Mutational variants of a minibinder against a peptidase S24 and S26 domain protein

The target is a peptidase S24 and S26 domain protein from Nitrosomonadales. Its site consists of β-strands bearing hydrophobic and acidic side chains, together with neighbouring loops and a helical segment.

Target sequence: MSPIDLIRSYKRKQHSNVEEIFVRVSNKSADIPLFNHKVSAGFPSPAADHVEVRLSADQYLVKNPTATYFVRVKGDSMINAGIFNGDVLVVDRSLDPSIGQIILAEIDGEFTVKYLGQNQLVPANPLYQSMRFDDADTVALIGVVTGSMRKFL

Starting binder, 92 residues: SFNPISLLLAAGPDPGGYELQNRDFRMAMHTLRNRLEDKAEREGLSKKMEKAFELIDKKYDAIKKKFKKKDPKAYKDALTLLEAVQKVVESN

Predicted starting complex, target first:
Amino acid sequence: MSPIDLIRSYKRKQHSNVEEIFVRVSNKSADIPLFNHKVSAGFPSPAADHVEVRLSADQYLVKNPTATYFVRVKGDSMINAGIFNGDVLVVDRSLDPSIGQIILAEIDGEFTVKYLGQNQLVPANPLYQSMRFDDADTVALIGVVTGSMRKFL
Amino acid sequence: SFNPISLLLAAGPDPGGYELQNRDFRMAMHTLRNRLEDKAEREGLSKKMEKAFELIDKKYDAIKKKFKKKDPKAYKDALTLLEAVQKVVESN
């Protein structure tokens, strides 16, 4: 077996769209102003009409910090759900998955992010086939995808 | 980049958390294995990388079984394997 063949034998995850899984590291993050103006009836008062709402990306995206994984996506099996290669997903393992939600699962030892269907995992791309639970040796539903992050730079 | 060993470190050596530790171990190894494979594709397969893949083949399944048996050494063995693989991934 050549060294290249050895590398190929470790890359037999054809259905996995999970590149990396992380824990959340809790650091103090900068608050970012969210402009959310409530227009009051009456004469204009710009200072009185401005309600400064601070938005922390961590607090906005992460509701249950100790139960949160971050998952880096690989491939395009979920593009019709607005999930693209390189995205980082927020996964909450404290939530019980329901049909129609996007979830992180481990099926036959492979980690994947898909829609939860009845007795199956469903891709958001017609070029990919669903993965039925009856066809799998092991299935674990790990958590619910509650948000996503994408950097353009 | 993100440190996949943090999955297992955040769980800690909880005597009653073997299933969760096993899952965190598998998640960390998934990430490190992908990084090692990507490094080998970019740089070519070195002797250090071959030894890391052999170590995974030798130890990974045994450590998963130790977690299932609630072996108190499973956590330490998992960290040792993950750290050894990570060192190769991060080497120049």

All structures and changes in binding described here are computational predictions, and none has been confirmed by measurement.

The starting binder engages mainly through helix 2, where Met27 rests against target Ile21, Tyr69, Phe111 and Ile142. From helix 1, binder Leu7 meets target Ile21, Phe22, Val23 and Tyr69. All mutations are in the binder, and each variant is made from and compared with the running best, initially the starting design.

Variant 1. A10T with T31R gives a large predicted loss. Binder Ala10 originally touches target Val23, while binder Thr31 lies against target Glu20 and hydrogen-bonds to the backbone of target Ile21. The variant cannot be placed reliably on the target. Arginine may be too long to fit beside the strand, though this pair does not separate the two mutations.

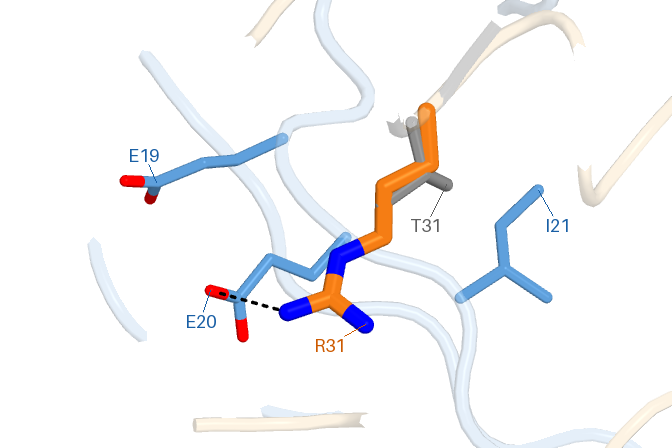
T31R near target Glu19, Glu20 and Ile21, with the old side chain gray, the new one orange and target residues blue. Each close-up shows one of several predicted models, with close polar atoms joined by dashes; the description keeps to bonds found in a majority of the models.

Variant 2. E41K is predicted to be tolerated, with essentially no change. Neither glutamate nor lysine at this helix 2 position keeps a steady target contact, which probably explains why charge reversal matters little. The running best stays the same.

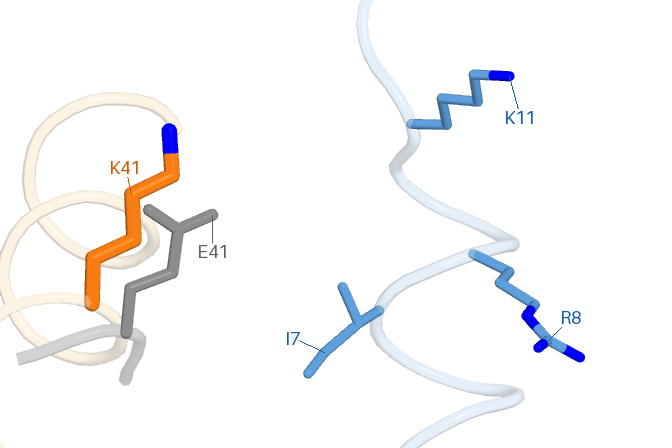
E41K with target Ile7, Arg8 and Lys11.

Variant 3. S6N with A10I comes out level in the prediction. On helix 1, residue 6 only grazes target Val23 as either serine or asparagine, and binder Ile10 meets the same valine that alanine did. The extra bulk finds no new partner, and neither mutation is kept.

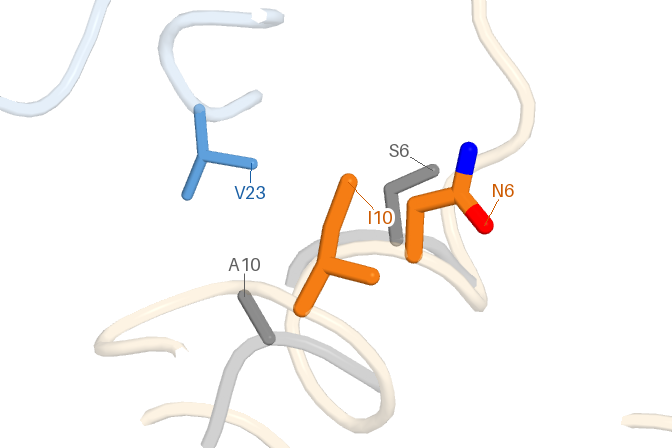
A10I and S6N with target Val23.

Variant 4. D24R with E50Q is predicted to be severely damaging. In the running best, binder Asp24 hydrogen-bonds to target Tyr69, whereas binder Glu50 has no stable partner. No dependable complex emerges for the variant. The likelier cause is position 24, where a long cation replaces a short hydrogen-bond acceptor.

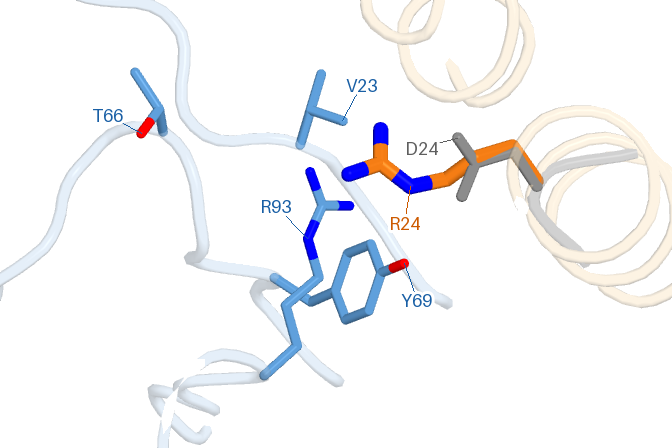
D24R laid onto the earlier design's pose, with target Val23, Thr66, Tyr69 and Arg93.

Variant 5. T31R alone comes out far behind in the prediction. The binding mode is again uncertain, so this mutation is sufficient for a loss like that of variant 1. Threonine's compact shape and hydroxyl seem suited to a close approach to the backbone of target Ile21, which arginine would probably obstruct.

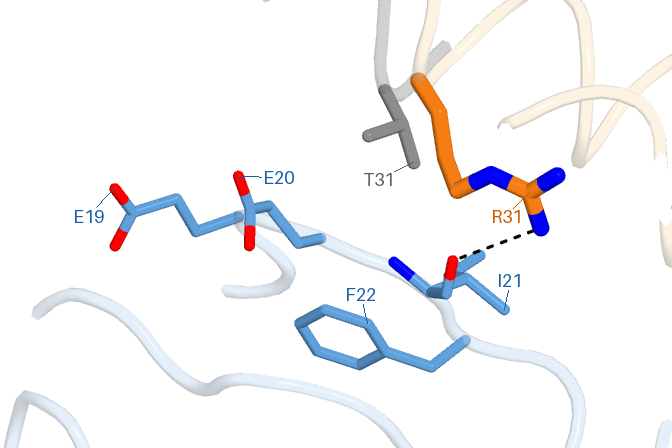
T31R with target Glu19, Glu20, Ile21 and Phe22.

Variant 6. R23K with R33S brings a large predicted loss. Binder Arg23 contacts target Ile142 and lies near target Arg93, while binder Arg33 lies near target Lys13. Lysine retains one potentially repulsive charge and serine removes the other, but the variant has no trustworthy placement, and the old contacts do not explain so large an effect.

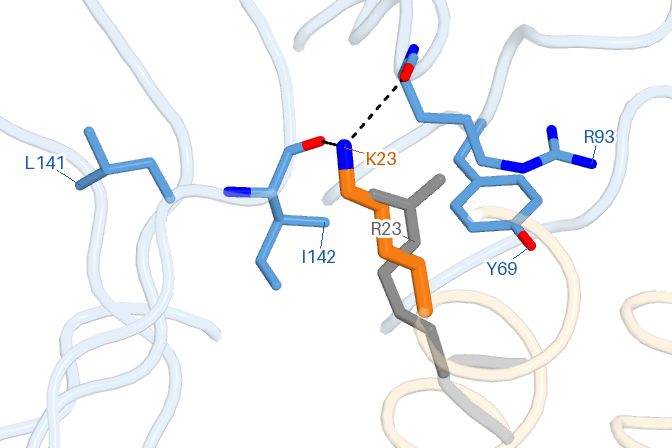
R23K with target Tyr69, Arg93, Leu141 and Ile142.

Variant 7. For E41Q with L45V, the prediction is about unchanged. Binder residue 41 still lacks a steady partner, and shortening loop residue 45 removes only glancing contact with target Pro3 and Leu6. Both positions appear peripheral in this design, and the mutations are not retained.

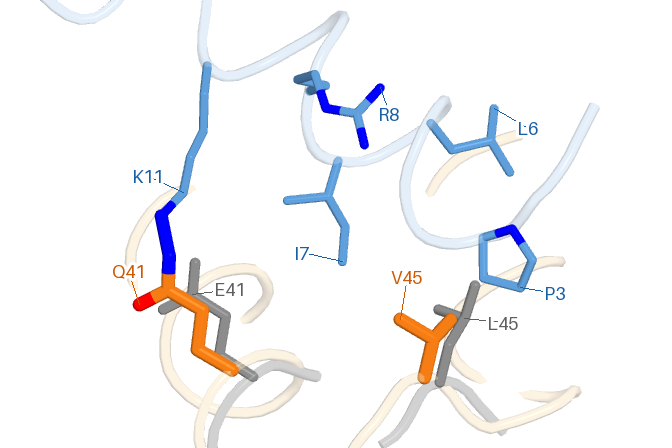
L45V and E41Q with target Pro3, Leu6, Ile7, Arg8 and Lys11.

Variant 8. T31I with N34G is predicted to be strongly damaging. Binder Thr31 and Asn34 hydrogen-bond to the target backbone at Ile21 and Glu19, respectively. Neither replacement offers a polar side chain, and glycine also tends to destabilize helices. Either effect could explain why no well-defined complex is obtained.

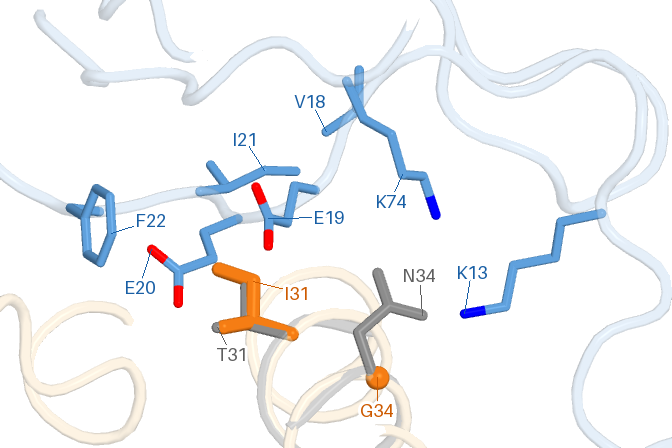
T31I and N34G laid onto the earlier design's pose, with target residues including Glu19, Glu20 and Ile21.

Variant 9. D24L with F53G comes out behind in the prediction. Binder Leu24 still touches target Tyr69 but cannot hydrogen-bond to it. Binder residue 53, previously without a steady contact, now brushes target Leu6, and the binder shifts to meet target Ile4, Ile7 and Tyr10. The missing hydrogen bond may be responsible, as may glycine in helix 3.

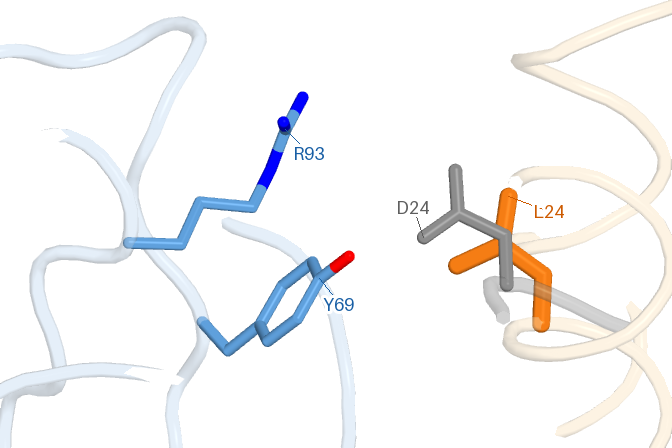
D24L with target Tyr69 and Arg93.

Variant 10. M27V with E50V produces a large predicted loss. Binder Met27 spans target Ile21, Tyr69, Phe111 and Ile142, while binder Glu50 has no persistent contact. The variant's position on the target is unresolved, but short, branched valine probably cannot fill the hydrophobic patch that flexible methionine reaches.

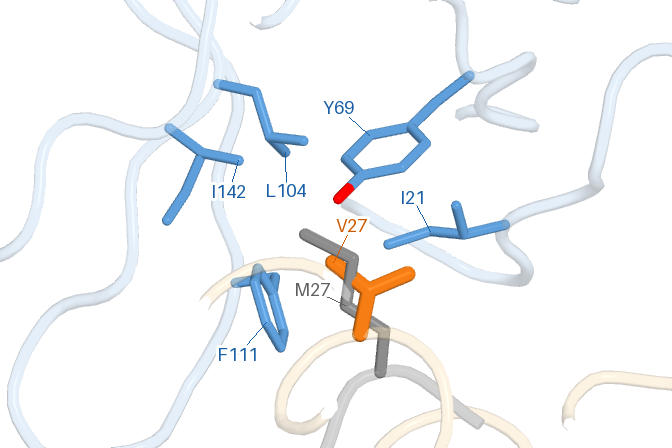
M27V with target Ile21, Tyr69, Leu104, Phe111 and Ile142.

Variant 11. S6D with H30F gives a predicted gain. Binder His30 hydrogen-bonds to the backbone of target Val18 and touches target Phe111; phenylalanine gives up that bond and lies against target Val18, Glu110 and Phe111. Binder residue 6 still only skims target Val23, so broader packing by the ring is the likelier cause. Both mutations enter the running best.

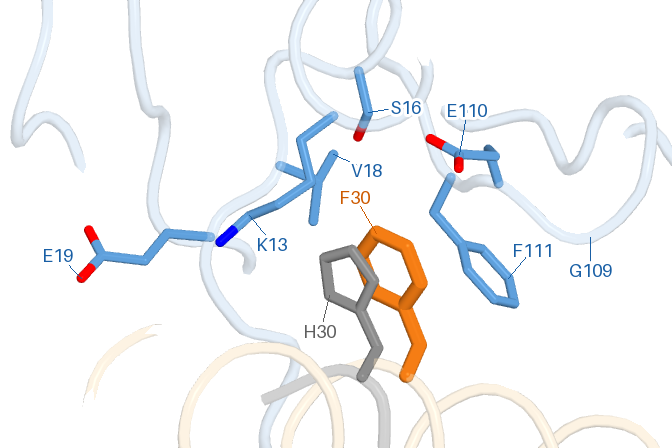
H30F with target residues including Val18, Glu110 and Phe111.

Variant 12. R26N with R33E falls far behind in the prediction. Binder Arg26 forms a salt bridge with target Glu106 and leans on target Phe111, whereas binder Arg33 scarcely reaches target Gly109. No reliable complex results. Asparagine cannot preserve the salt bridge, and a new negative charge may also suit this acidic region poorly.

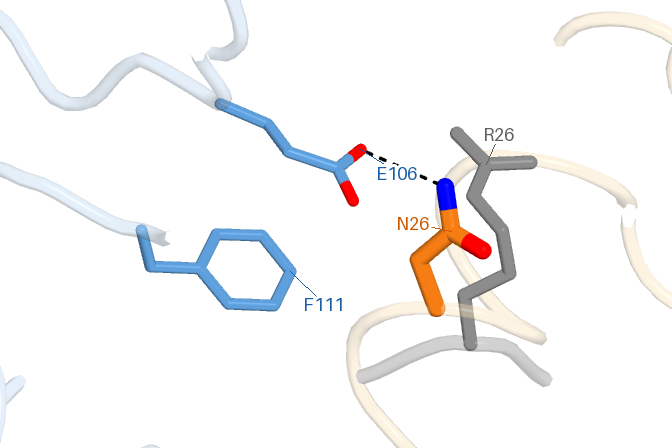
R26N with target Glu106 and Phe111.

Variant 13. N34Y with E37D is predicted to be highly damaging. Binder Asn34 hydrogen-bonds to the backbone of target Glu19, and binder Glu37 has no steady contact in the running best. The new contacts cannot be assigned with confidence. As with variant 8, the result is consistent with a need for a modest polar side chain at position 34.

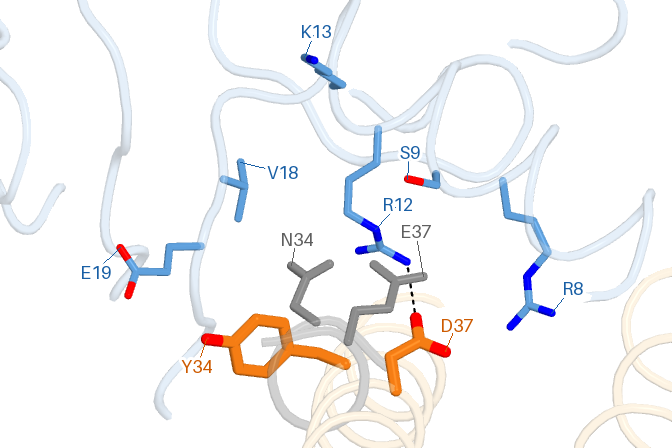
E37D and N34Y with target residues including Arg12, Lys13, Val18 and Glu19.

Variant 14. R23I with F30H results in a predicted loss. Binder Arg23 contacts target Tyr69, Arg93 and Ile142, hydrogen-bonding to the tyrosine, while isoleucine only grazes the latter two. Binder His30 regains its bond to the target Val18 backbone but lacks phenylalanine's contact with target Glu110. Reduced packing at either position could contribute.

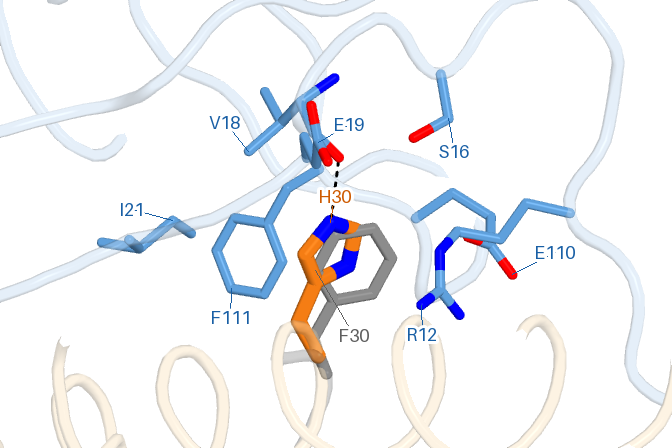
F30H with target residues including Val18, Glu110 and Phe111.

Variant 15. R23L is predicted to be advantageous. Leucine surrenders the hydrogen bond to target Tyr69 but settles against target Phe111 and Ile142, and it removes a positive charge beside target Arg93. Hydrophobic fit and reduced repulsion plausibly both help. Binder Asn34 also gains a bond to the target Val18 backbone. This variant becomes the running best.

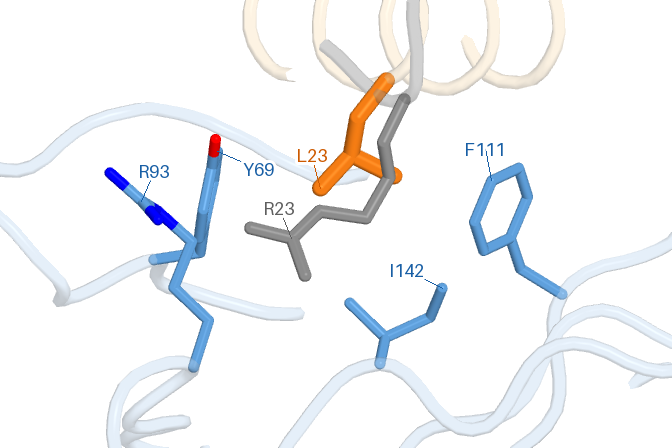
R23L with target Tyr69, Arg93, Phe111 and Ile142.

Variant 16. F30R with E54I shows a large predicted loss. Binder Arg30 still touches target Phe111, forms a salt bridge with target Glu110 and bonds to the target Gly109 backbone, while binder Ile54 reaches target Leu6. However, residue 30 leaves target Val18, and binder Leu23 and Arg26 lose target Phe111. The added polar contacts apparently cannot replace this packing.

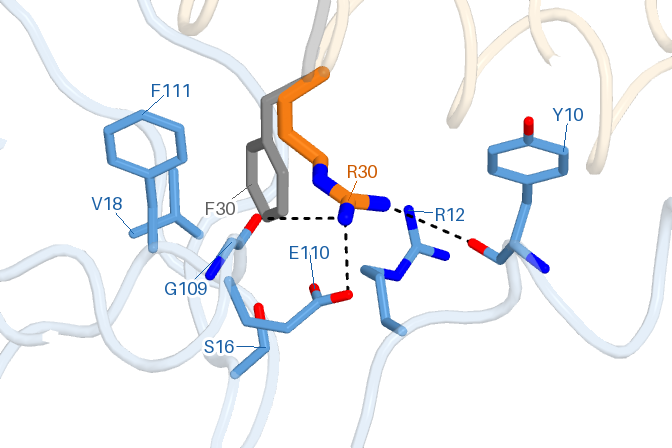
F30R with target residues including Val18, Gly109, Glu110 and Phe111.

Variant 17. F30V comes out far behind in the prediction. Valine keeps contact with target Phe111 but no longer reaches target Val18 or Glu110, and a new salt bridge from binder Arg33 to that glutamate does not compensate. This single mutation suggests that the breadth of the aromatic ring matters.

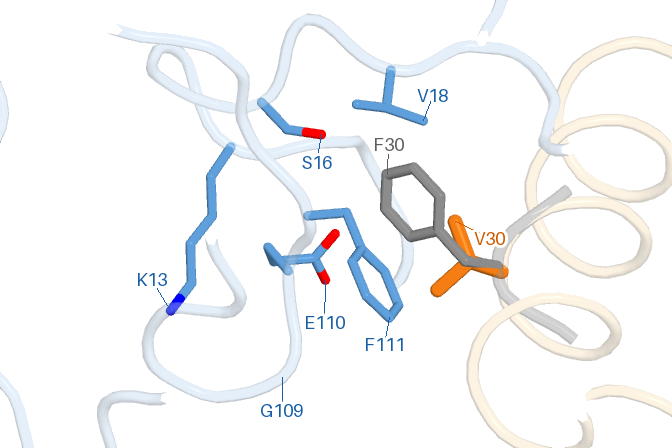
F30V with target residues including Val18, Glu110 and Phe111.

Variant 18. F2H with D24N comes out ahead in the prediction. Binder His2 rests on target Phe22 as phenylalanine did, and binder Asn24 preserves both the packing and the hydrogen bond with target Tyr69 while shedding a negative charge. These unchanged contacts do not explain the gain or assign it to either mutation. Both are carried forward.

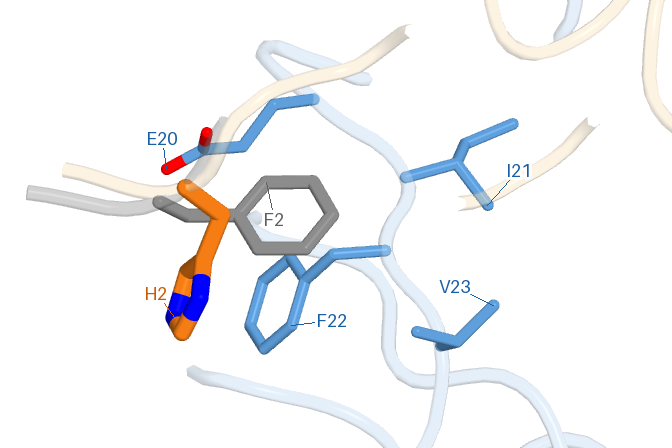
F2H with target Glu20, Ile21, Phe22 and Val23.

Variant 18 is the best design overall, carrying F2H, S6D, R23L, D24N and H30F. It shows a large predicted gain over the start, and its interface is modelled with confidence.

Final sequence: SHNPIDLLLAAGPDPGGYELQNLNFRMAMFTLRNRLEDKAEREGLSKKMEKAFELIDKKYDAIKKKFKKKDPKAYKDALTLLEAVQKVVESN

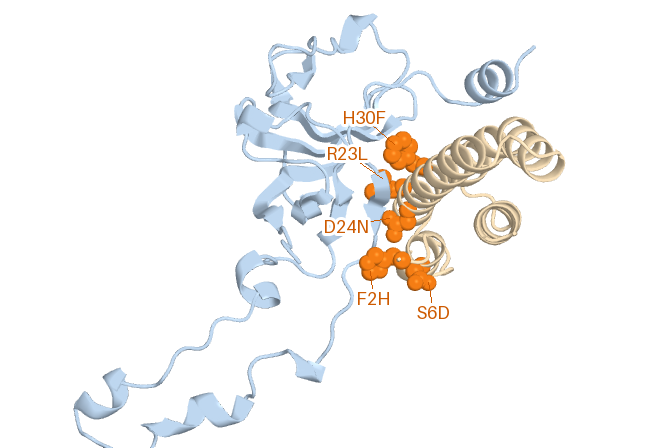
The final complex, with the target pale blue, the binder pale orange and side chains that differ from the start as orange spheres.

For this target, the predictions favor a helix that covers the hydrophobic strand surface with Leu23, Met27 and Phe30, supported by binder Leu7. Position 23 does best with leucine against target Ile142, position 27 appears to need a long nonpolar side chain, and position 30 prefers an aromatic ring spanning target Val18, Glu110 and Phe111.

Around this core, they favor compact hydrogen-bonding residues: binder Asn24 at target Tyr69, and binder Thr31 and Asn34 along the target backbone from Val18 to Ile21. Binder Arg26 supplies a cation for target Glu106. The evidence for positions 24, 26, 27 and 34 comes only from paired mutations and is less certain.

The clearest choices to avoid, according to the predictions, are arginine at binder position 31 and valine at 30. Arginine at 24 or 30, valine at 27, and loss of the polar contacts at 24, 26 or 34 also accompany predicted losses, as do both pairs that replace binder Arg33. Binder positions 6, 10, 41 and 45 tolerate the substitutions tried, although the last two contact the target in the final model and may be less permissive there.